# Changing a minibinder against a bacterial CaMKII association-domain protein

The target is a bacterial protein containing a calcium/calmodulin-dependent protein kinase II (CaMKII) association domain.

Target sequence: MSKRPEEILEAWVSAINSGDVDGVLAMYDEGSVLIPTFSNKMINTPALLREYFEKLAARERLSVSLHRKKVIVQHIRGEVYSMSGLYCWQFDVDDELLSFEARFSYVVDMALPAPILHHHSSQIPRML

Starting minibinder: SLERLRELAEYARRKQELQRELAFLVFDEGSDEEVRPLLREYREFMAELNSKFSEEEFDEVMNRYLFGDDDFD

Every structure and every effect on binding described here was computed, not measured.

## The face of helix 1

The first design was F27W/L39A. The binder's Phe27, in helix 1, lay against target Phe38, Lys55, Leu56, Arg59 and Phe91, while Leu39, in helix 2, touched target Val93, Asp94 and Glu96. The pair was predicted to diminish binding. Trp27 reached target Ser39 and Tyr52 but left Phe91, and Ala39 kept only Asp94. The larger ring may have fitted less well, though the two changes could not be separated.

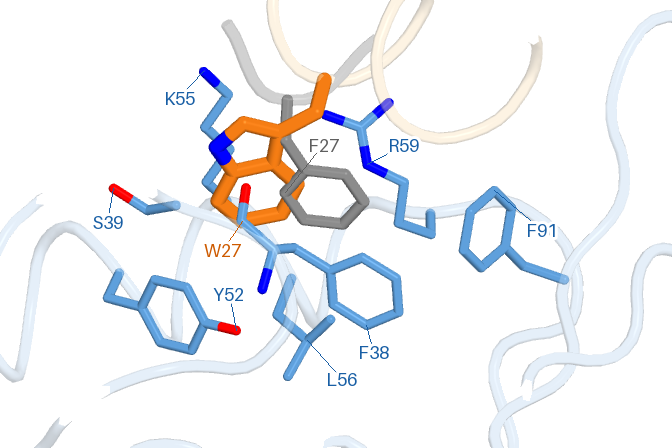
F27W beside target Phe38, Tyr52 and Phe91, with the old side chain gray, the new one orange and target residues blue. These views use one predicted model apiece and draw its polar contacts as dashes; a bond that most other predictions lack is treated as absent in the text.

Q19E altered a helix 1 glutamine that rested on target Phe100. It was predicted to boost binding and became the working design. Glu19 kept Phe100 and added target Leu98, perhaps by laying its aliphatic stem across both. No salt bridge appeared, so the contacts did not explain what the charge contributed.

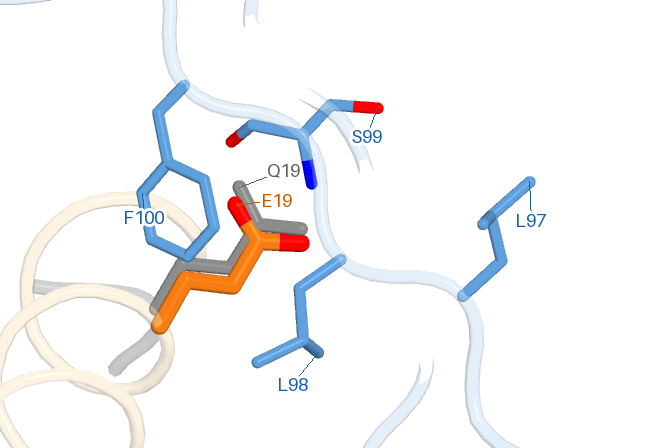
Q19E with target Leu98, Ser99 and Phe100.

Next came Q16Y/Y42Q/M62W/D71E. The binder's Gln16 lay along target Gln123, Arg126 and Met127 and hydrogen-bonded to the backbone of Ile124 and Met127. Tyr42 in helix 2 touched target Glu96 and Leu98, Met62 in helix 3 touched target Met127, and Asp71 in the binder's tail paired with target Lys70. The set was predicted to diminish binding sharply, and no reliable complex emerged. Losing the amide that held the target's backbone was one plausible cause.

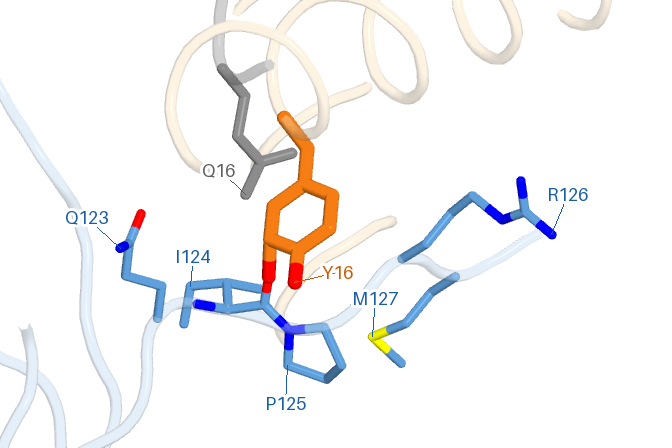
Q16Y with the target segment from Gln123 to Met127.

## Helices 1 and 2 along the target's strands

V26A/Y42F shortened a helix 1 valine touching target Arg59 and Val93, and removed the hydroxyl from the tyrosine over target Glu96 and Leu98. Together they were predicted to diminish binding. Phe42 kept both partners, whereas Ala26 had only a backbone hydrogen bond to Arg59, making lost packing at position 26 the likelier cause.

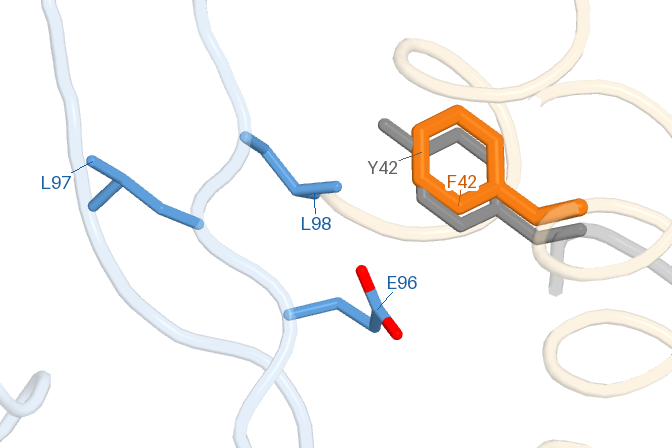
Y42F with target Glu96, Leu97 and Leu98.

E19D shortened the binder's glutamate on target Leu98 and Phe100 by one carbon. This was predicted to diminish binding. Asp19 left both residues and touched target Ser99 instead, suggesting that a negative charge was not enough without the reach.

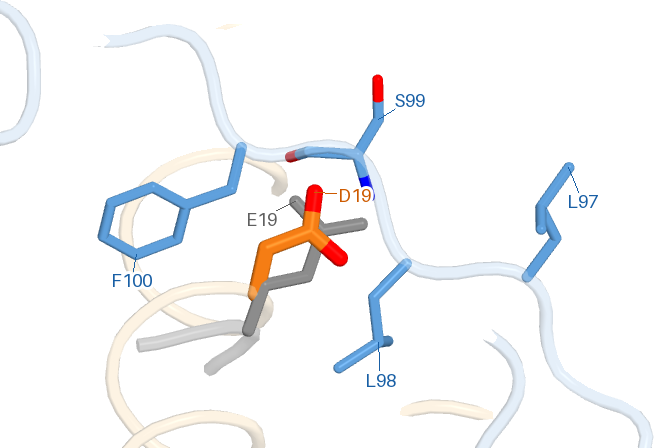
E19D with target Leu98, Ser99 and Phe100.

In R13Y/K15I/Y42E/R43S, the first two changes fell in helix 1, where Arg13 grazed target Met127 and Leu128, and Lys15 grazed target Ser99. In helix 2, Tyr42 covered target Glu96 and Leu98, and Arg43 formed salt bridges with target Asp94 and Glu96. The design was predicted to diminish binding greatly and could not be placed with confidence. Removing a positive charge and adding a negative one beside the target's acids may have caused repulsion.

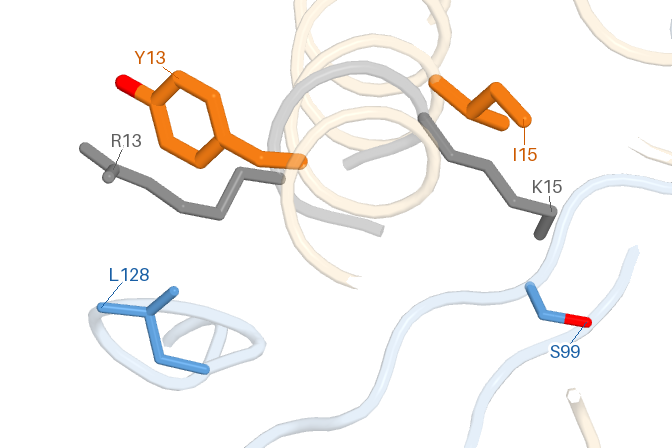
R13Y and K15I, laid onto the earlier design's pose, with target Ser99 and Leu128.

V26A was then tried alone, again trimming the valine against target Arg59 and Val93. A large loss of binding was predicted. Ala26 still touched Val93 and hydrogen-bonded to Arg59 through its backbone, but farther along the helix the binder's Gln16 lost target Arg126 and Met127. In this setting, the valine may have helped seat the whole helix.

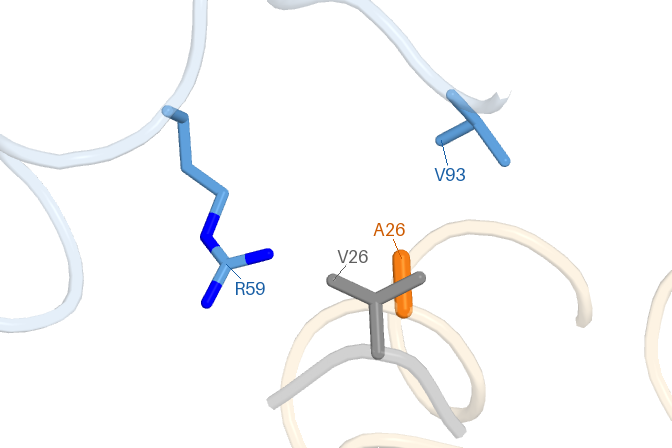
V26A with target Arg59 and Val93.

E19R/V26A/F27M/L66I combined that change with replacements of Glu19 on target Leu98 and Phe100, Phe27 in the pocket around target Phe38 and Phe91, and helix 3 Leu66 on target Glu101 and Ile124. This too was predicted to diminish binding strongly. Arg19 hydrogen-bonded to the backbone of target Ser99 but left Leu98, Met27 left Phe91, Ala26 left Val93, and Ile66 left Glu101. Several packing losses probably added up.

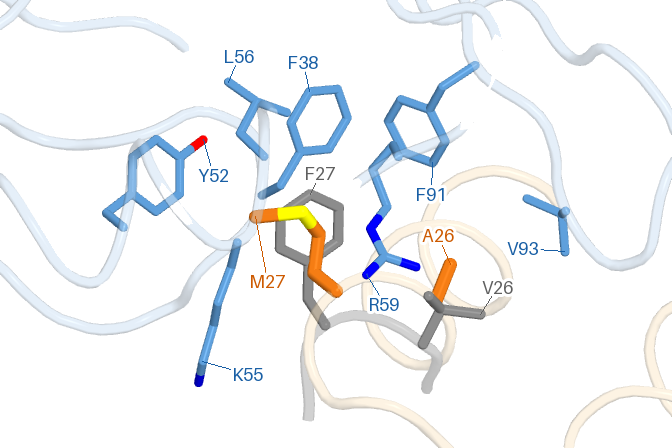
F27M and V26A with target Phe38, Arg59, Phe91 and Val93.

Y42F/M62K changed the tyrosine on target Glu96 and Leu98 and the helix 3 methionine on target Met127. The pair was predicted to boost binding and was carried into the working design. Phe42 preserved the ring's contacts, while Lys62 kept Met127 and added a salt bridge to target Glu101. The binder's Ala12 also reached Met127. Lysine plausibly suited this spot by offering both a nonpolar stem and a charged tip, although neither change was tested alone.

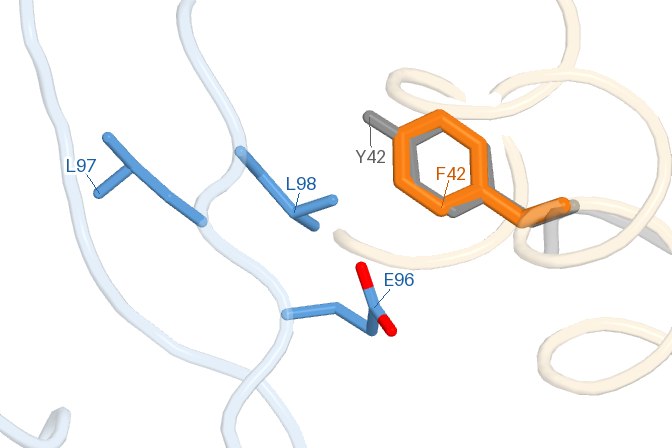
Y42F with target Glu96, Leu97 and Leu98.

E19Q/L39A/F42Y/K62M restored three starting residues and trimmed the leucine on target Val93, Asp94 and Glu96. Beforehand, Glu19 touched target Leu98, Ser99 and Phe100, Phe42 touched target Glu96 and Leu98, and Lys62 touched target Glu101 and Met127. The combination was predicted to diminish binding substantially. Gln19 lost Leu98, Ala39 kept only Asp94, Tyr42 lost Glu96, and the Glu101 salt bridge vanished. Undoing the earlier gains probably accounted for part of the drop.

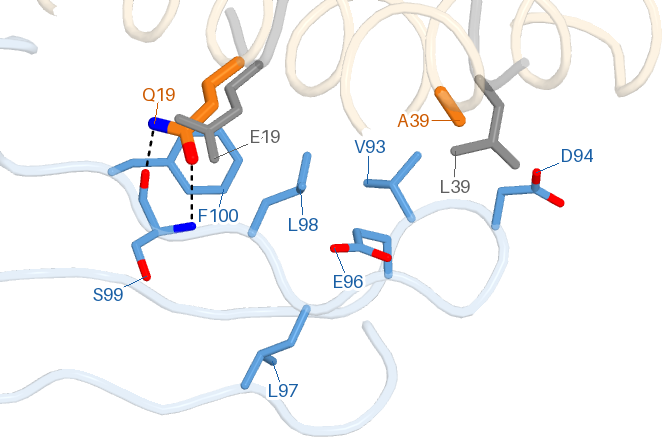
E19Q and L39A with target Val93, Asp94, Glu96, Leu98 and Phe100.

## Helix 3 and the target's C-terminal tail

The next design was R13K/L39K/Y65L/D73S. The binder's Arg13 lay against target Arg126, despite their like charges, and hydrogen-bonded to the backbone of target Leu128, which Tyr65 in helix 3 also touched. Leu39 met target Val93, Asp94 and Glu96, and the terminal Asp73 brushed target Lys69. These changes were predicted to diminish binding. Lys39 formed a salt bridge with Asp94 and Leu65 kept Leu128, but Lys13 and Ser73 made no lasting contact. The new ion pair may not have repaid a looser hold on the target's tail.

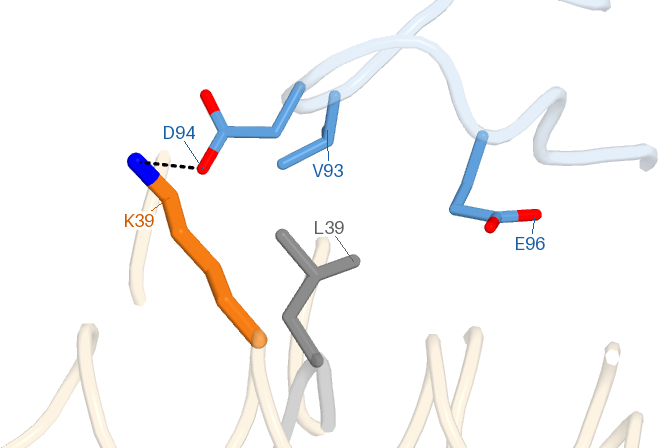
L39K with target Val93, Asp94 and Glu96.

R20L/F42L/Y65L/D71A replaced a helix 1 arginine hydrogen-bonded to target Gln123, the rings on target Glu96, Leu98 and Leu128, and a tail aspartate that skimmed target Lys69 and Lys70. It was predicted to diminish binding markedly. Leu20 touched Gln123 without the hydrogen bond, Leu42 hardly reached Leu98, Leu65 moved to target Met127, and Ala71 had no stable partner. Leucine may have been a poor substitute where a polar tip or broad ring had made the contact.

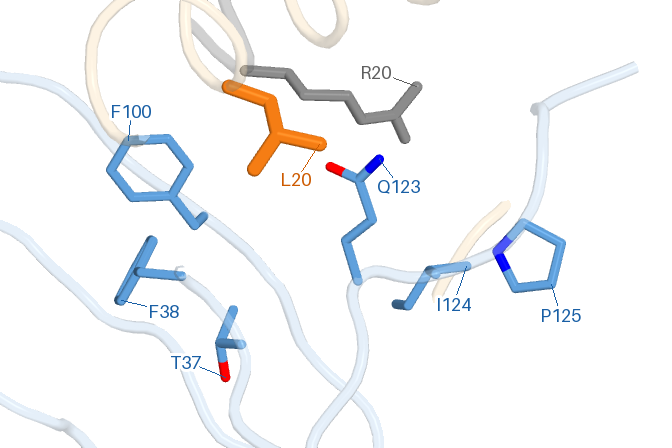
R20L with target Phe38, Phe100 and Gln123.

In F24W/Y65M/L66D/D70E, helix 1 Phe24 had only brushed target Asn40, and tail Asp70 target Lys69. Tyr65 had rested on target Leu128, and Leu66 on target Glu101 and Ile124. Here the prediction was diminished binding. Trp24 settled against Asn40, Met65 kept Leu128, and both Asp66 and Glu70 paired with target Lys70. However, Asp66 gave up the leucine's contacts and the binder's Lys62 lost its salt bridge to Glu101, which may have outweighed the new pairs.

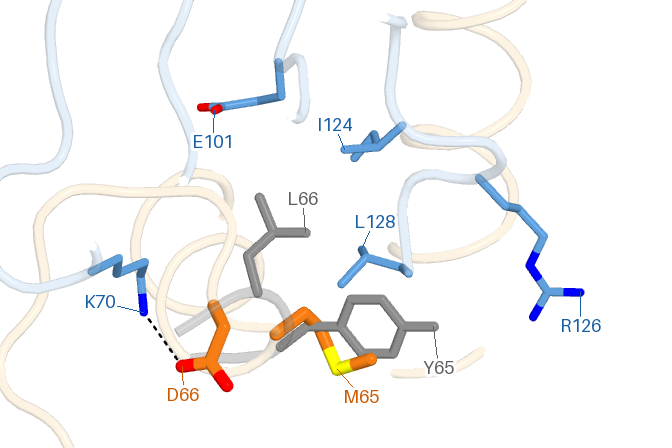
L66D and Y65M with target Lys70, Glu101, Ile124 and Leu128.

## The end of helix 1 and its neighbors

D28N changed a binder residue in the loop after helix 1 that had no stable target contact. It was predicted to leave binding essentially unchanged and was not adopted. Asn28 hydrogen-bonded to the backbone of target Phe38, perhaps gaining little more than it gave up in bonds to water.

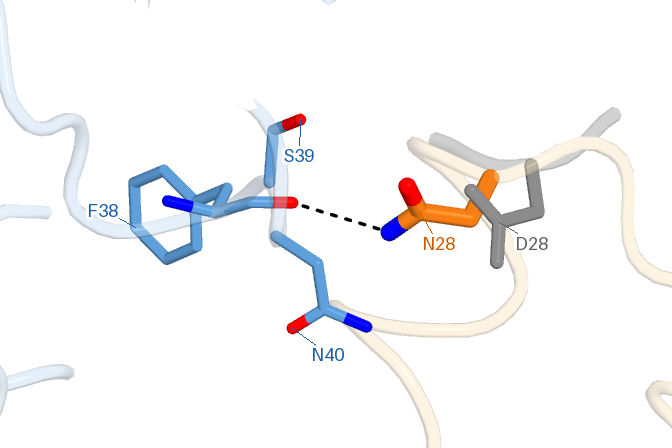
D28N with target Phe38, Ser39 and Asn40.

F27V/L66F shrank the ring in the pocket formed by target Phe38, Lys55, Leu56, Arg59 and Phe91, and enlarged the leucine on target Glu101 and Ile124. The two were predicted to diminish binding. Val27 lost Lys55 and Leu56, and Phe66 swung over to target Met127 and Leu128. Valine probably underfilled the pocket, though the shift at position 66 could also have contributed.

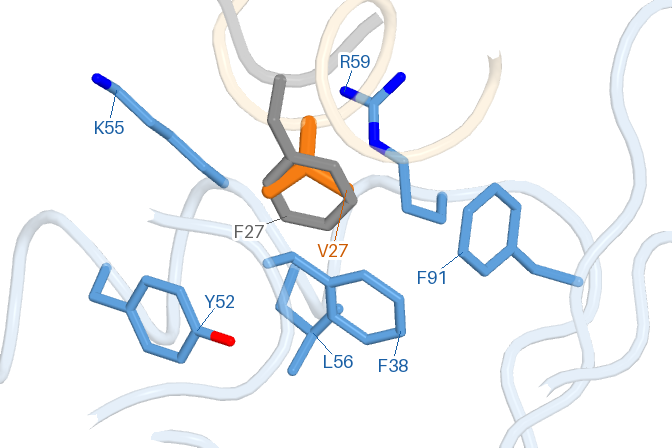
F27V with target Phe38, Lys55, Leu56, Arg59 and Phe91.

V26A/D28N/L39A/L49F trimmed Val26, which touched target Arg59 and Val93, and Leu39, which touched target Val93, Asp94 and Glu96. Neither Asp28 nor helix 2 Leu49 had a lasting target contact. The combination was predicted to boost binding, and all four changes entered the working design.

Ala26 kept Val93, Ala39 kept Asp94, Asn28 bonded to the backbone of target Phe38, and Phe49 stayed clear of the target. The binder's Leu22, Ala23 and Phe27 gained target Val93, Phe91 and Tyr52, respectively, although Arg43 lost Asp94. The smaller side chains may have let helix 1 settle closer. Since V26A alone had been unfavorable earlier and D28N alone neutral, the gain apparently depended on context, and no single change could be credited.

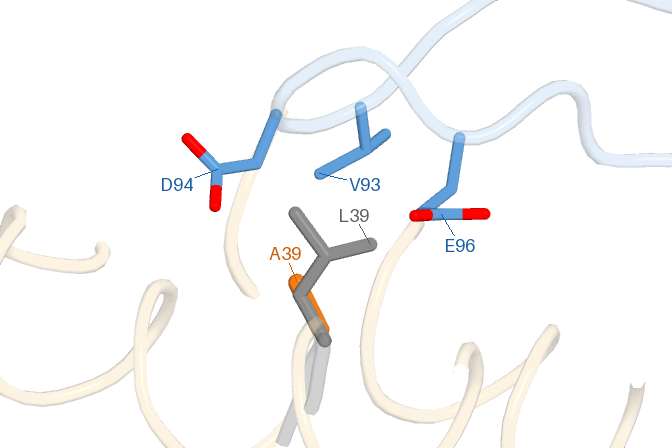
L39A with target Val93, Asp94 and Glu96.

A23Y/F24H/A26E/F42Y followed. In helix 1, Ala23 sat against target Phe38, Phe91 and Phe100, Phe24 grazed target Asn40, and Ala26 touched target Val93. Phe42 covered target Glu96 and Leu98. This design was predicted to diminish binding severely. Tyr23 made additional contacts, including hydrogen bonds to the backbone of Phe91 and Leu98, Glu26 paired with target Arg59, and His24 still only grazed Asn40. Yet the binder's Glu19 lost target Ser99 and Phe100, and Tyr42 lost Glu96. A bulky ring in an alanine-sized space may have displaced its neighbors.

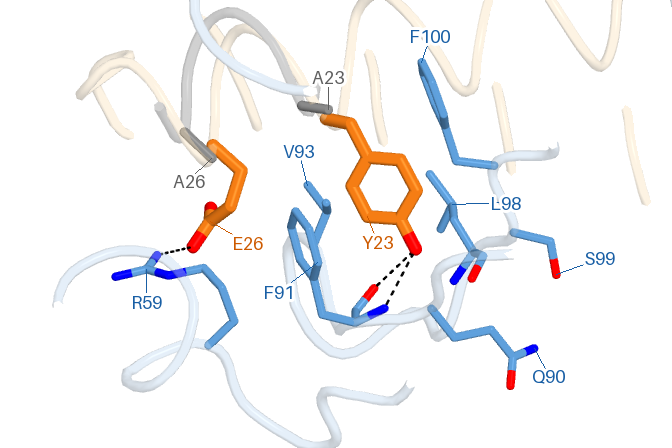
A23Y and A26E with target Arg59, Phe91, Val93, Leu98 and Phe100.

L22V shortened the helix 1 leucine lying on target Val93 and Leu98. The change was predicted to diminish binding. Val22 kept both partners, and the binder's Arg43 regained target Asp94 while Val35 lost it, so the contacts offered no clear explanation. Valine's shorter reach and lower helix propensity were possible causes.

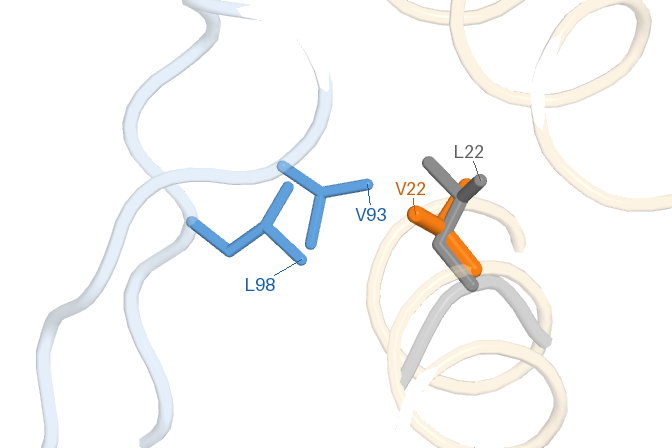
L22V with target Val93 and Leu98.

## The interface as a whole

The best design overall carried Q19E/V26A/D28N/L39A/Y42F/L49F/M62K. It was predicted to bind far better than the starting minibinder, with a confidently modelled interface.

Final sequence: SLERLRELAEYARRKQELERELAFLAFNEGSDEEVRPLAREFREFMAEFNSKFSEEEFDEVKNRYLFGDDDFD

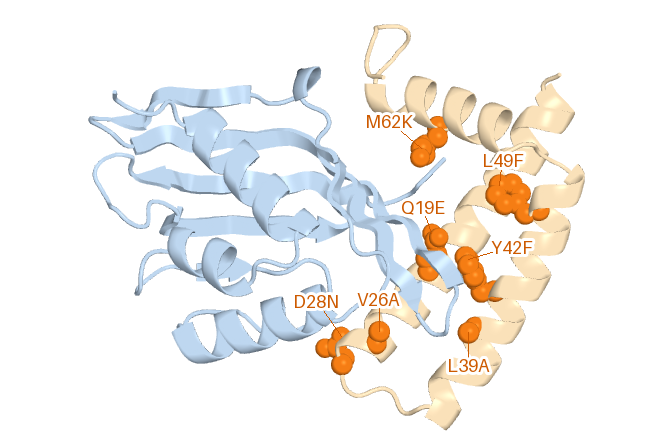
The whole final complex, with the target pale blue, the binder pale orange and side chains that differ from the start as orange spheres.

The predictions favored a binder whose first helix fitted closely against the target's nonpolar surface. Phe27 filled the pocket around target Phe38, Leu56 and Phe91, a small Ala23 faced target Phe38, Phe91 and Phe100, and Leu22 covered target Val93 and Leu98. At position 19, glutamate was preferred to both glutamine and the shorter aspartate. Alanines at 26 and 39 were favored only in combination with Asn28 and Phe49.

Around this core, the favored design placed a ring at position 42 over target Leu98 and a positive Arg43 beside target Glu96. Lys62 paired with target Glu101, with nonpolar Leu66 alongside. The target's tail was held by hydrogen bonds from the binder's Arg13, Gln16 and Arg20, and by Tyr65 against target Met127 and Leu128.

The predictions argued against shortening residue 19 or 22 and, less directly because those changes came in groups, against replacing Phe27, enlarging Ala23, removing the ring at 42 or giving up the hydrogen bonds to the target's tail. Extra salt bridges and hydrogen bonds were not enough to boost predicted binding when established contacts were lost alongside them.